Student: The target is an immunity protein 35 domain-containing protein from Flavobacteriales.

Target sequence: MLTDKEMLEIAERFIRRVVDKSIEPMLYDNIIKKPYGNIYSFNSKESILTGNFNKSLVGNAPFLVEKETGRVVGFGTSGSLEDYLEAYENGTFTSALDTYWYPDEDRFDYK

Starting nanobody: EVQLLESGGGEVQPGGSLRLSCAASGFTISDYNMHWYRQAPGKQREWVSTISISGTLYYAESVKGRFTISRDNAKNTLYLQMSSLRAEDTAVYYCARINHPNPSGSVWGQGTLVTVKP

Predicted complex (target, then binder):
Amino acid sequence: MLTDKEMLEIAERFIRRVVDKSIEPMLYDNIIKKPYGNIYSFNSKESILTGNFNKSLVGNAPFLVEKETGRVVGFGTSGSLEDYLEAYENGTFTSALDTYWYPDEDRFDYK
Amino acid sequence: EVQLLESGGGEVQPGGSLRLSCAASGFTISDYNMHWYRQAPGKQREWVSTISISGTLYYAESVKGRFTISRDNAKNTLYLQMSSLRAEDTAVYYCARINHPNPSGSVWGQGTLVTVKP
């Protein structure tokens, strides 16, 4: 079982892994904590710090870092986060998941 | 009650140094991204520096190499060490905790004035 610190380190690696190299990403500090892991959201550093909407990332959906394994679960952008979490918790999360990321292997697994 | 209280501002000559402090109460500063902003007379407030929840340090280009943000979690206090000060650094400096879902929920200090004499 990973600690909050370990999950945060994975979240930091993930956003730098998926965001274009020319853009500095930053995590928002409003972390949703669940028994199964932590949900993070992020944007470009510039949009967060300056409020410049023209610098906002597109397609930067929230993601879950699973507490047991450290696997990252990307949620979609076509529905609400609440809907994706409900599906995940009920075991019905199938078609909305675009990407799994395994931090120890730096490996993406698509469905 | 959530509060931020800045101190350490004052008058300094060009090339001098000051250390600003921001005492936080009502919340734990290490749970939030914490920021310094400044506002010069007649200008819009501008971002200066950030220490993130992960401890990553960020600086505006205009202060990089001259300013150092830090925090002391035991004292629940944010710091800005300013060195090599220039006339253009003259401003009221604010610490802040920014609320991104609703900016009206952000917490700001009262500000502390830094004056760099020409």

Tutor: All the structures and binding effects we discuss are computed predictions, not measurements.

Student: The first mutant changes the binder's tyrosine 32 and isoleucine 53 to asparagine. Tyr32, in CDR1, rests against target Asp29, and Ile53, in CDR2, against target Leu8, Asp29 and Ile31. Does this mutant lose affinity?

Tutor: Yes, predicted affinity is lost, and no reliable binding pose emerges. Small polar side chains may cover this patch poorly, though either mutation could be responsible.

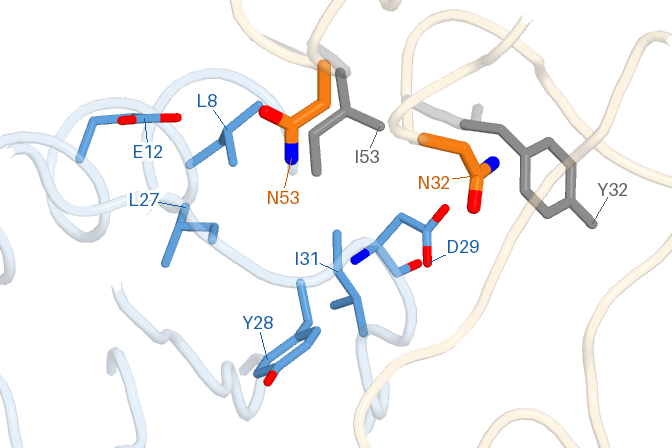
Tyrosine 32 and isoleucine 53 to asparagine, with old side chains in gray, new ones in orange and target residues, including Leu8, Asp29 and Ile31, in blue. Each close-up shows one of several predicted models, with close polar atoms joined by dashes; only those that persist from model to model count as bonds in the text.

Student: Consider isoleucine 53 to glycine alone, at that same patch. Does it raise, lower or preserve binding?

Tutor: It lowers predicted binding and leaves the pose uncertain. Glycine has no side chain, so it probably gives up the hydrophobic contact with target Leu8 and Ile31.

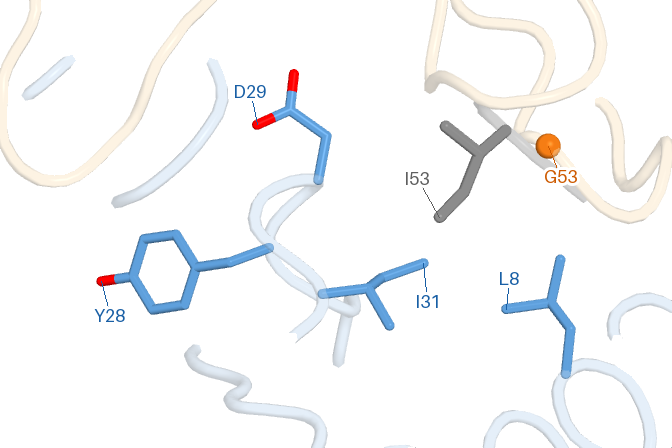
Isoleucine 53 to glycine, near target Leu8, Asp29 and Ile31.

Student: Is isoleucine 53 to tryptophan a gain-of-affinity mutation?

Tutor: No, it reduces predicted affinity, and the binder has no clear placement. Being hydrophobic seems insufficient here, perhaps because the double ring is too bulky.

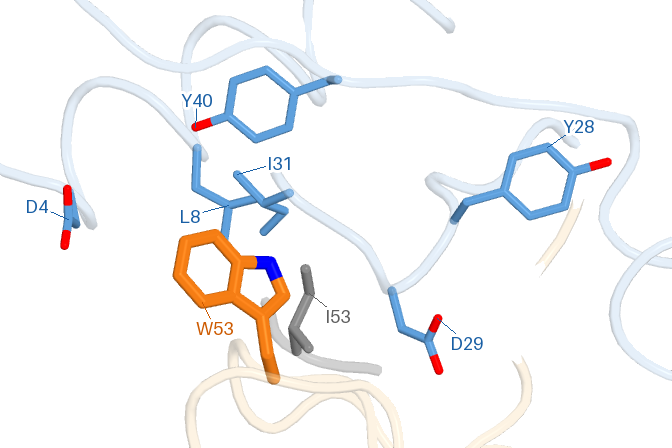
Isoleucine 53 to tryptophan, near target Leu8, Ile31 and Tyr40.

Student: Binder Asn33, in CDR1, touches target Met26 and Asp29. It hydrogen-bonds to the backbone of target Leu27, while its own backbone bonds to Asp29. Could asparagine 33 to isoleucine cost some grip?

Tutor: Yes, the modelled grip loosens, with no dependable pose. Isoleucine's side chain cannot form hydrogen bonds, so the link to target Leu27 is probably lost.

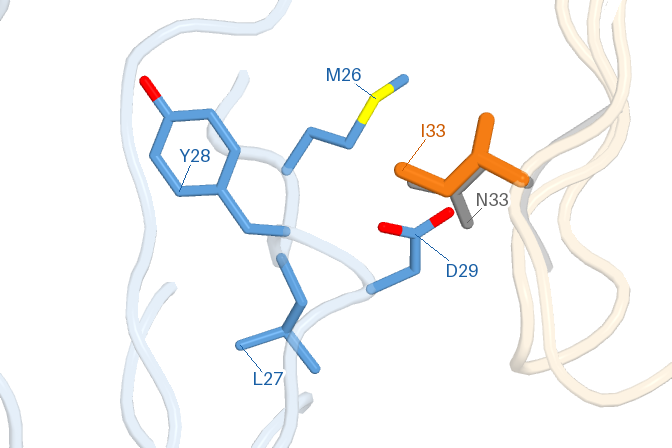
Asparagine 33 to isoleucine, beside target Met26, Leu27 and Asp29.

Student: Does the asparagine 33 to arginine mutant lose affinity?

Tutor: Yes, predicted affinity falls, and the pose is unresolved. Arginine can donate hydrogen bonds, but may be too long to make one so close to the target's strand.

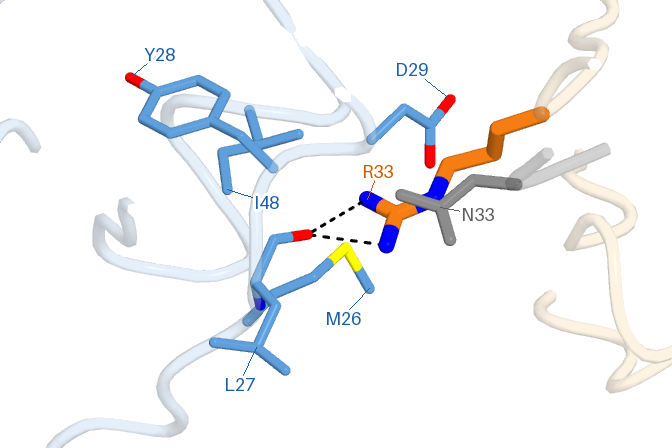
Asparagine 33 to arginine, near target Leu27, Asp29 and Ile48.

Student: Consider isoleucine 53 to leucine with proline 101 to phenylalanine. Ile53 meets target Leu8, Asp29 and Ile31, while Pro101, in CDR3, only grazes target Asn30. Is binding raised, lowered or preserved?

Tutor: Predicted binding rises, and this mutant replaces the starting design as the baseline. Leu53 keeps target Leu8 and Asp29 but lets go of Ile31, and Phe101 lies against target Tyr28 and Asn30. The added aromatic contact is a plausible reason, but neither mutation is tested alone.

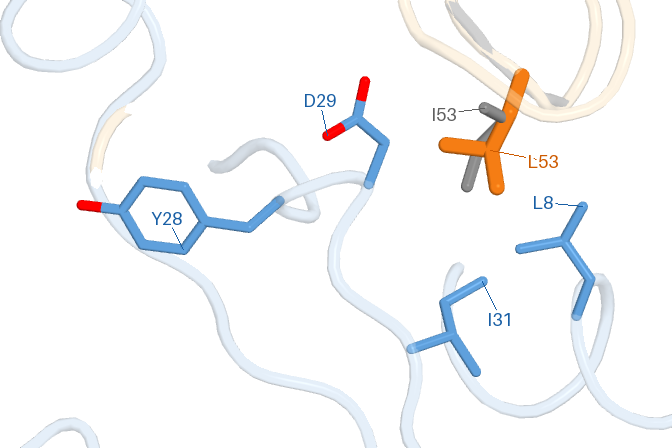
Isoleucine 53 to leucine, near target Leu8, Asp29 and Ile31.

Student: In CDR3, His100 contacts target Tyr28 and Ile48, and Phe101 contacts target Tyr28 and Asn30. Is histidine 100 to valine with phenylalanine 101 to tyrosine a gain in affinity?

Tutor: No, predicted affinity drops sharply, leaving no trustworthy pose. Valine may be too short to span target Tyr28 and Ile48, or tyrosine's hydroxyl may fit badly.

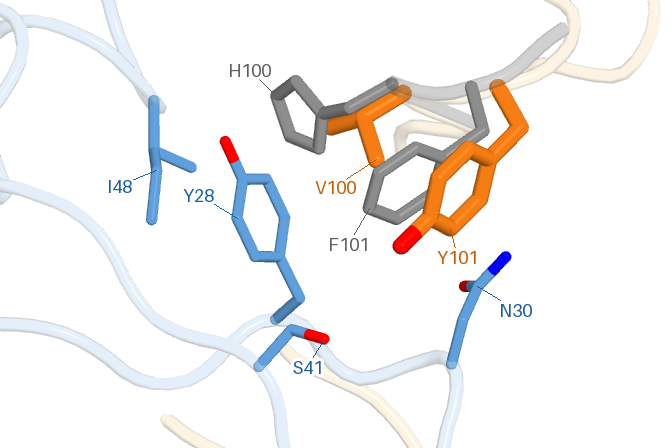
Histidine 100 to valine and phenylalanine 101 to tyrosine, near target Tyr28, Asn30 and Ile48.

Student: Binder Tyr32 and Leu53 both touch target Asp29, and Leu53 also meets target Leu8. Could tyrosine 32 to lysine with leucine 53 to lysine weaken the grip?

Tutor: Yes, the computed grip loosens greatly, and the binder finds no settled position. Lysine could pair with an aspartate in principle, but burying charges where nonpolar surfaces sat may cost more than it returns.

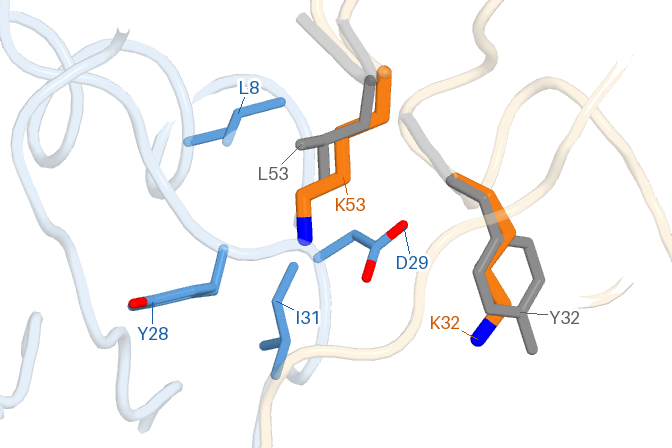
Tyrosine 32 and leucine 53 to lysine, overlaid on the baseline's pose near target Leu8 and Asp29.

Student: Next, tyrosine 32 to lysine, beside target Asp29, comes with serine 54 to arginine. Ser54, in CDR2, touches target Leu8 and hydrogen-bonds to target Glu12. Does this mutant lose affinity?

Tutor: Yes, much of the predicted affinity is lost, with no credible pose. Removing either the ring or serine's short-range hydrogen bond could explain it.

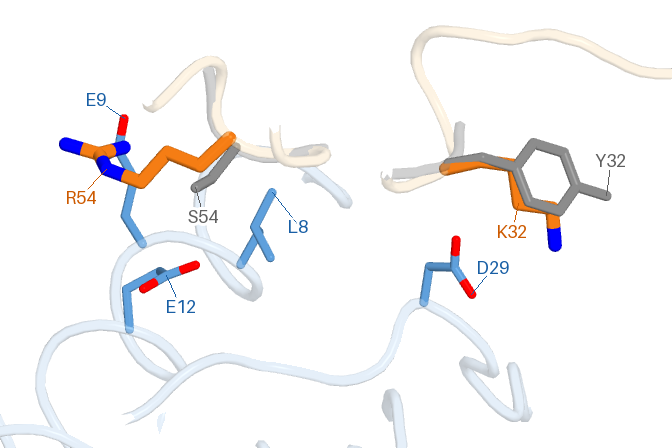
Tyrosine 32 to lysine and serine 54 to arginine, near target Glu9, Glu12 and Asp29.

Student: Consider serine 52 to glutamate, where this CDR2 serine just brushes target Glu12. Does it raise, lower or preserve binding?

Tutor: It lowers predicted binding steeply. The pose is too uncertain to read, but a longer, negative side chain would likely repel target Glu12 or crowd the site.

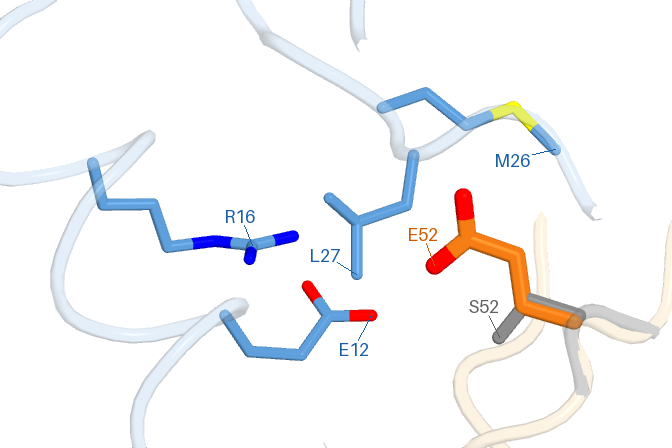
Serine 52 to glutamate, overlaid on the baseline's pose near target Glu12 and Arg16.

Student: Binder Thr50, in CDR2, leans on target Leu49, and Ser52 skims target Glu12. Does threonine 50 to phenylalanine with serine 52 to valine gain affinity?

Tutor: No, predicted affinity is greatly reduced, and no clear pose forms. Both side chains grow, so there may be too little room for one or both.

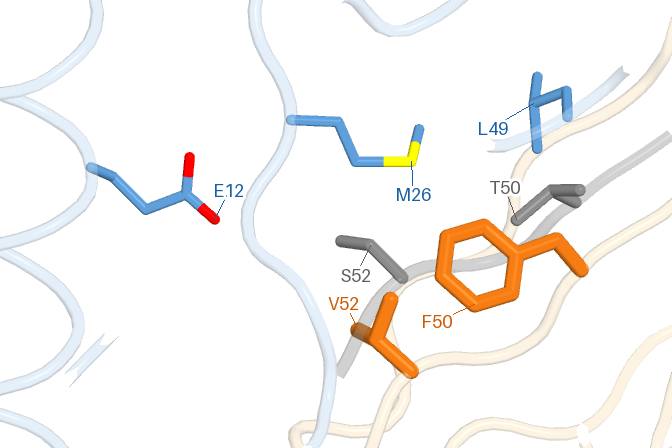
Threonine 50 to phenylalanine and serine 52 to valine, near target Glu12, Met26 and Leu49.

Student: His35, in CDR1, hardly reaches target Leu49, and Gly105, in CDR3, has no consistent target contact. Could histidine 35 to tryptophan with glycine 105 to serine cost some grip?

Tutor: No, the predicted grip tightens, and both mutations join the baseline. Trp35 presses against target Ile48 and Leu49, while Ser105 still has no steady partner. Binder His100 gains a hydrogen bond to the backbone of target Ile48.

Some contacts go: binder Asn33 leaves target Met26, and binder Tyr37 and Tyr58 lose their respective hydrogen bonds to the target's Leu49 backbone and Arg16. The larger ring's hydrophobic coverage may outweigh those losses, though Ser105 could also contribute.

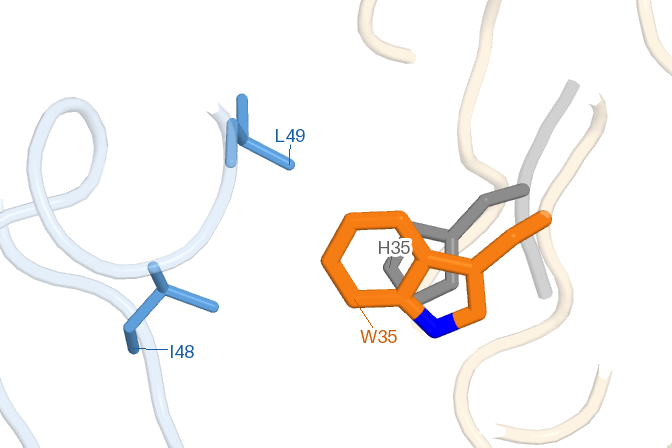
Histidine 35 to tryptophan, beside target Ile48 and Leu49.

Student: Tyr58, in CDR2, now lies against target Met26, Lys45 and Leu49, and Asn99, in CDR3, hydrogen-bonds to target Asn30. Does the mutant with tyrosine 58 to valine and asparagine 99 to leucine lose affinity?

Tutor: Yes, the predicted loss is large, and the pose is undefined. Valine probably cannot match the ring's reach, and leucine's side chain cannot keep the hydrogen bond. Either could matter.

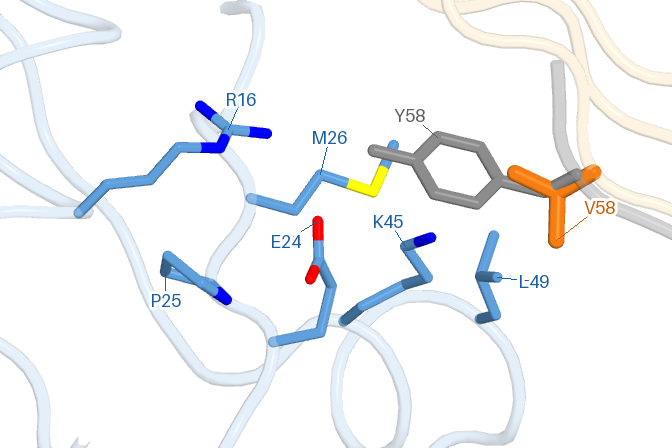
Tyrosine 58 to valine, near target Met26, Lys45 and Leu49.

Student: Consider asparagine 33 to threonine with tyrosine 58 to serine. Asn33 bonds to target Leu27 and Asp29, and Tyr58 has the contacts just described. Is binding raised, lowered or preserved?

Tutor: Modelled binding is far lower, without a convincing pose. Both replacements are polar but shorter, so they may fall short of their partners.

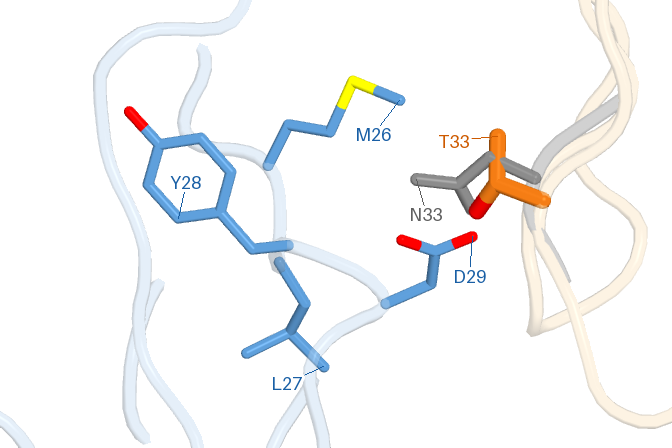
Asparagine 33 to threonine, beside target Met26, Leu27 and Asp29.

Student: At that same site by target Leu27 and Asp29, is asparagine 33 to histidine a gain-of-affinity mutation?

Tutor: Yes, predicted affinity improves, and this becomes the baseline. His33 keeps both hydrogen bonds and regains contact with target Met26, although binder Ser54 no longer touches target Leu8. Histidine seems to combine a well-placed donor with a compact ring for packing.

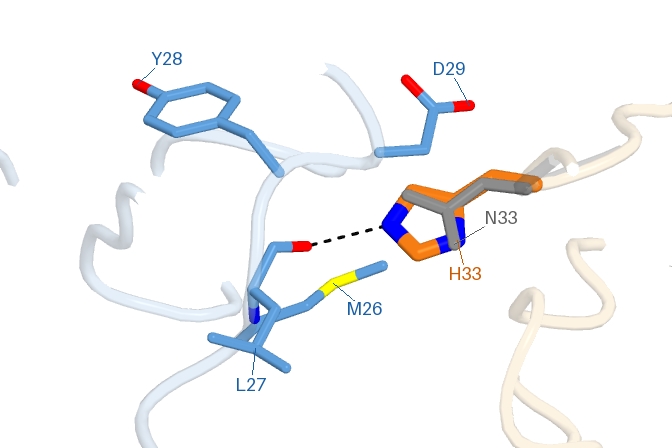
Asparagine 33 to histidine, beside target Met26, Leu27 and Asp29.

Student: Binder Leu53 still sits against target Leu8 and Asp29. Could leucine 53 to tryptophan loosen this baseline's grip?

Tutor: Yes, the predicted grip is much weaker, with no reliable placement. Tryptophan has now done worse in two backgrounds, which suggests limited space.

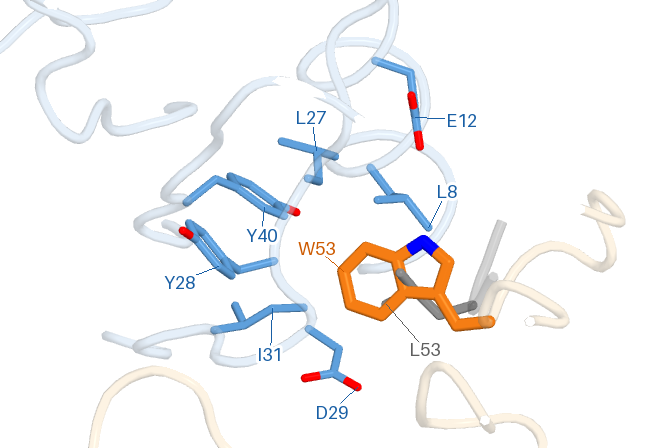
Leucine 53 to tryptophan, near target Leu8, Asp29 and Ile31.

Student: Binder Ser54 touches and hydrogen-bonds to target Glu12, and Ile98, in CDR3, lightly brushes target Asp29. Does the mutant with serine 54 to arginine and isoleucine 98 to valine lose affinity?

Tutor: Yes, predicted affinity falls heavily, even though Arg54 forms salt bridges with target Glu9 and Glu12. Val98 still just brushes target Asp29. Arg54 also comes close to target Arg16, so repulsion may offset the bridges, but the contacts do not fully explain so large a loss.

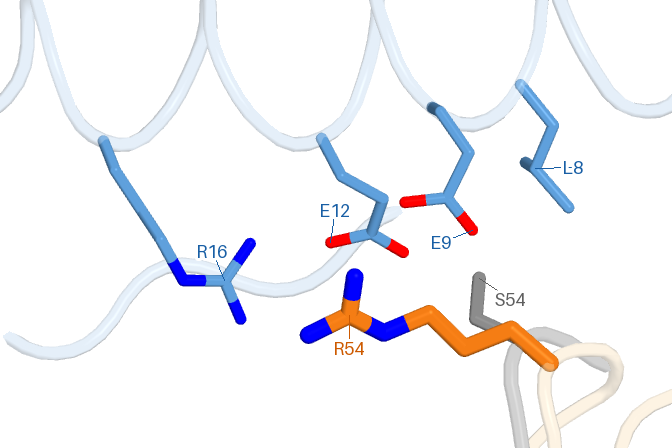
Serine 54 to arginine, near target Glu9, Glu12 and Arg16.

Student: Consider threonine 50 to tyrosine with asparagine 99 to glutamine. Thr50 touches target Leu49, and Asn99 bonds to target Asn30. Does the pair raise, lower or preserve binding?

Tutor: It lowers predicted binding severely and leaves the pose in doubt. A ring at binder position 50 may again be too large, or glutamine's extra length may misplace the hydrogen bond.

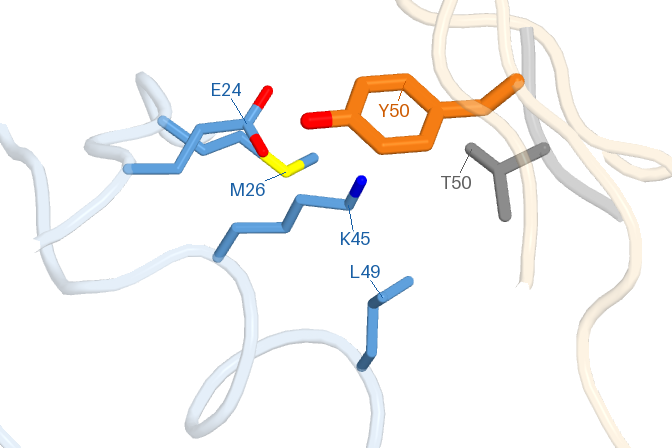
Threonine 50 to tyrosine, near target Met26, Lys45 and Leu49.

Student: Binder Trp35 covers target Ile48 and Leu49, and Leu53 meets target Leu8 and Asp29. Is tryptophan 35 to proline with leucine 53 to phenylalanine a gain in affinity?

Tutor: No, it reduces predicted affinity. Phe53 keeps leucine's partners and adds target Ile31, and the binder's framework Trp47 picks up target Thr50. However, Pro35 makes no stable contact, binder Ser54 leaves target Glu12, and binder Asn99 loses its bond to target Asn30. Those losses probably outweigh the gains, though the two mutations cannot be separated.

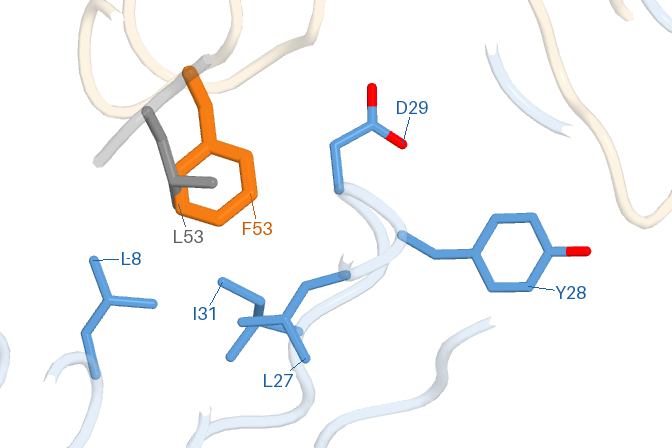
Leucine 53 to phenylalanine, near target Leu8, Asp29 and Ile31.

Student: Which design is best overall?

Tutor: The baseline carrying asparagine 33 to histidine, histidine 35 to tryptophan, isoleucine 53 to leucine, proline 101 to phenylalanine and glycine 105 to serine. It is predicted to bind far better than the start, with a confidently modelled interface.

Final sequence: EVQLLESGGGEVQPGGSLRLSCAASGFTISDYHMWWYRQAPGKQREWVSTISLSGTLYYAESVKGRFTISRDNAKNTLYLQMSSLRAEDTAVYYCARINHFNPSSSVWGQGTLVTVKP

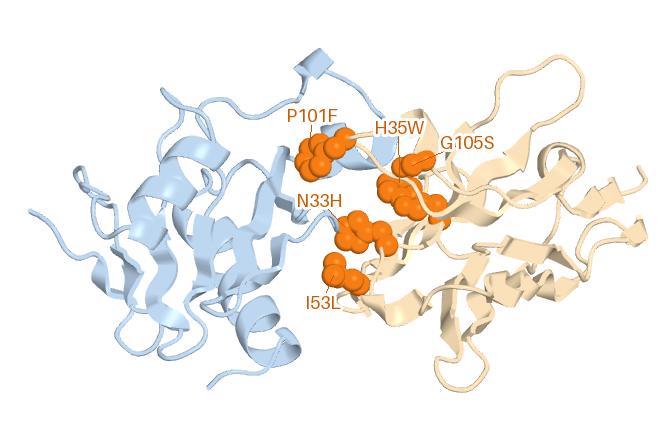
The final complex, with the target in pale blue, the binder in pale orange and the side chains that differ from the start as orange spheres.

Student: So what does this target want from a binder?

Tutor: The predictions favor close packing and short hydrogen bonds along the target's stretch from Met26 to Asn30. At binder position 33, histidine does best of those tried, bonding to the target's Leu27 backbone while touching Met26. Around it, binder Tyr32 covers target Asp29, binder Asn99 bonds to target Asn30, and the rings of binder His100 and Phe101 meet target Tyr28.

They also favor aromatic cover for the target's helical Ile48 and Leu49. Binder Trp35 reaches both, while Trp47, Tyr58 and the small Thr50 gather around Leu49. Near target Leu8 and Glu12, the preference is for a medium aliphatic side chain at binder position 53 and small serines at 52 and 54.

On the binder, single mutations argue against glycine or tryptophan at 53, isoleucine or arginine at 33, and glutamate at 52. Paired mutations argue, less directly, against rings at 50, smaller residues at 35, 58 or 100, and positive charges at 32, 53 or 54, even where an acidic target residue lies nearby.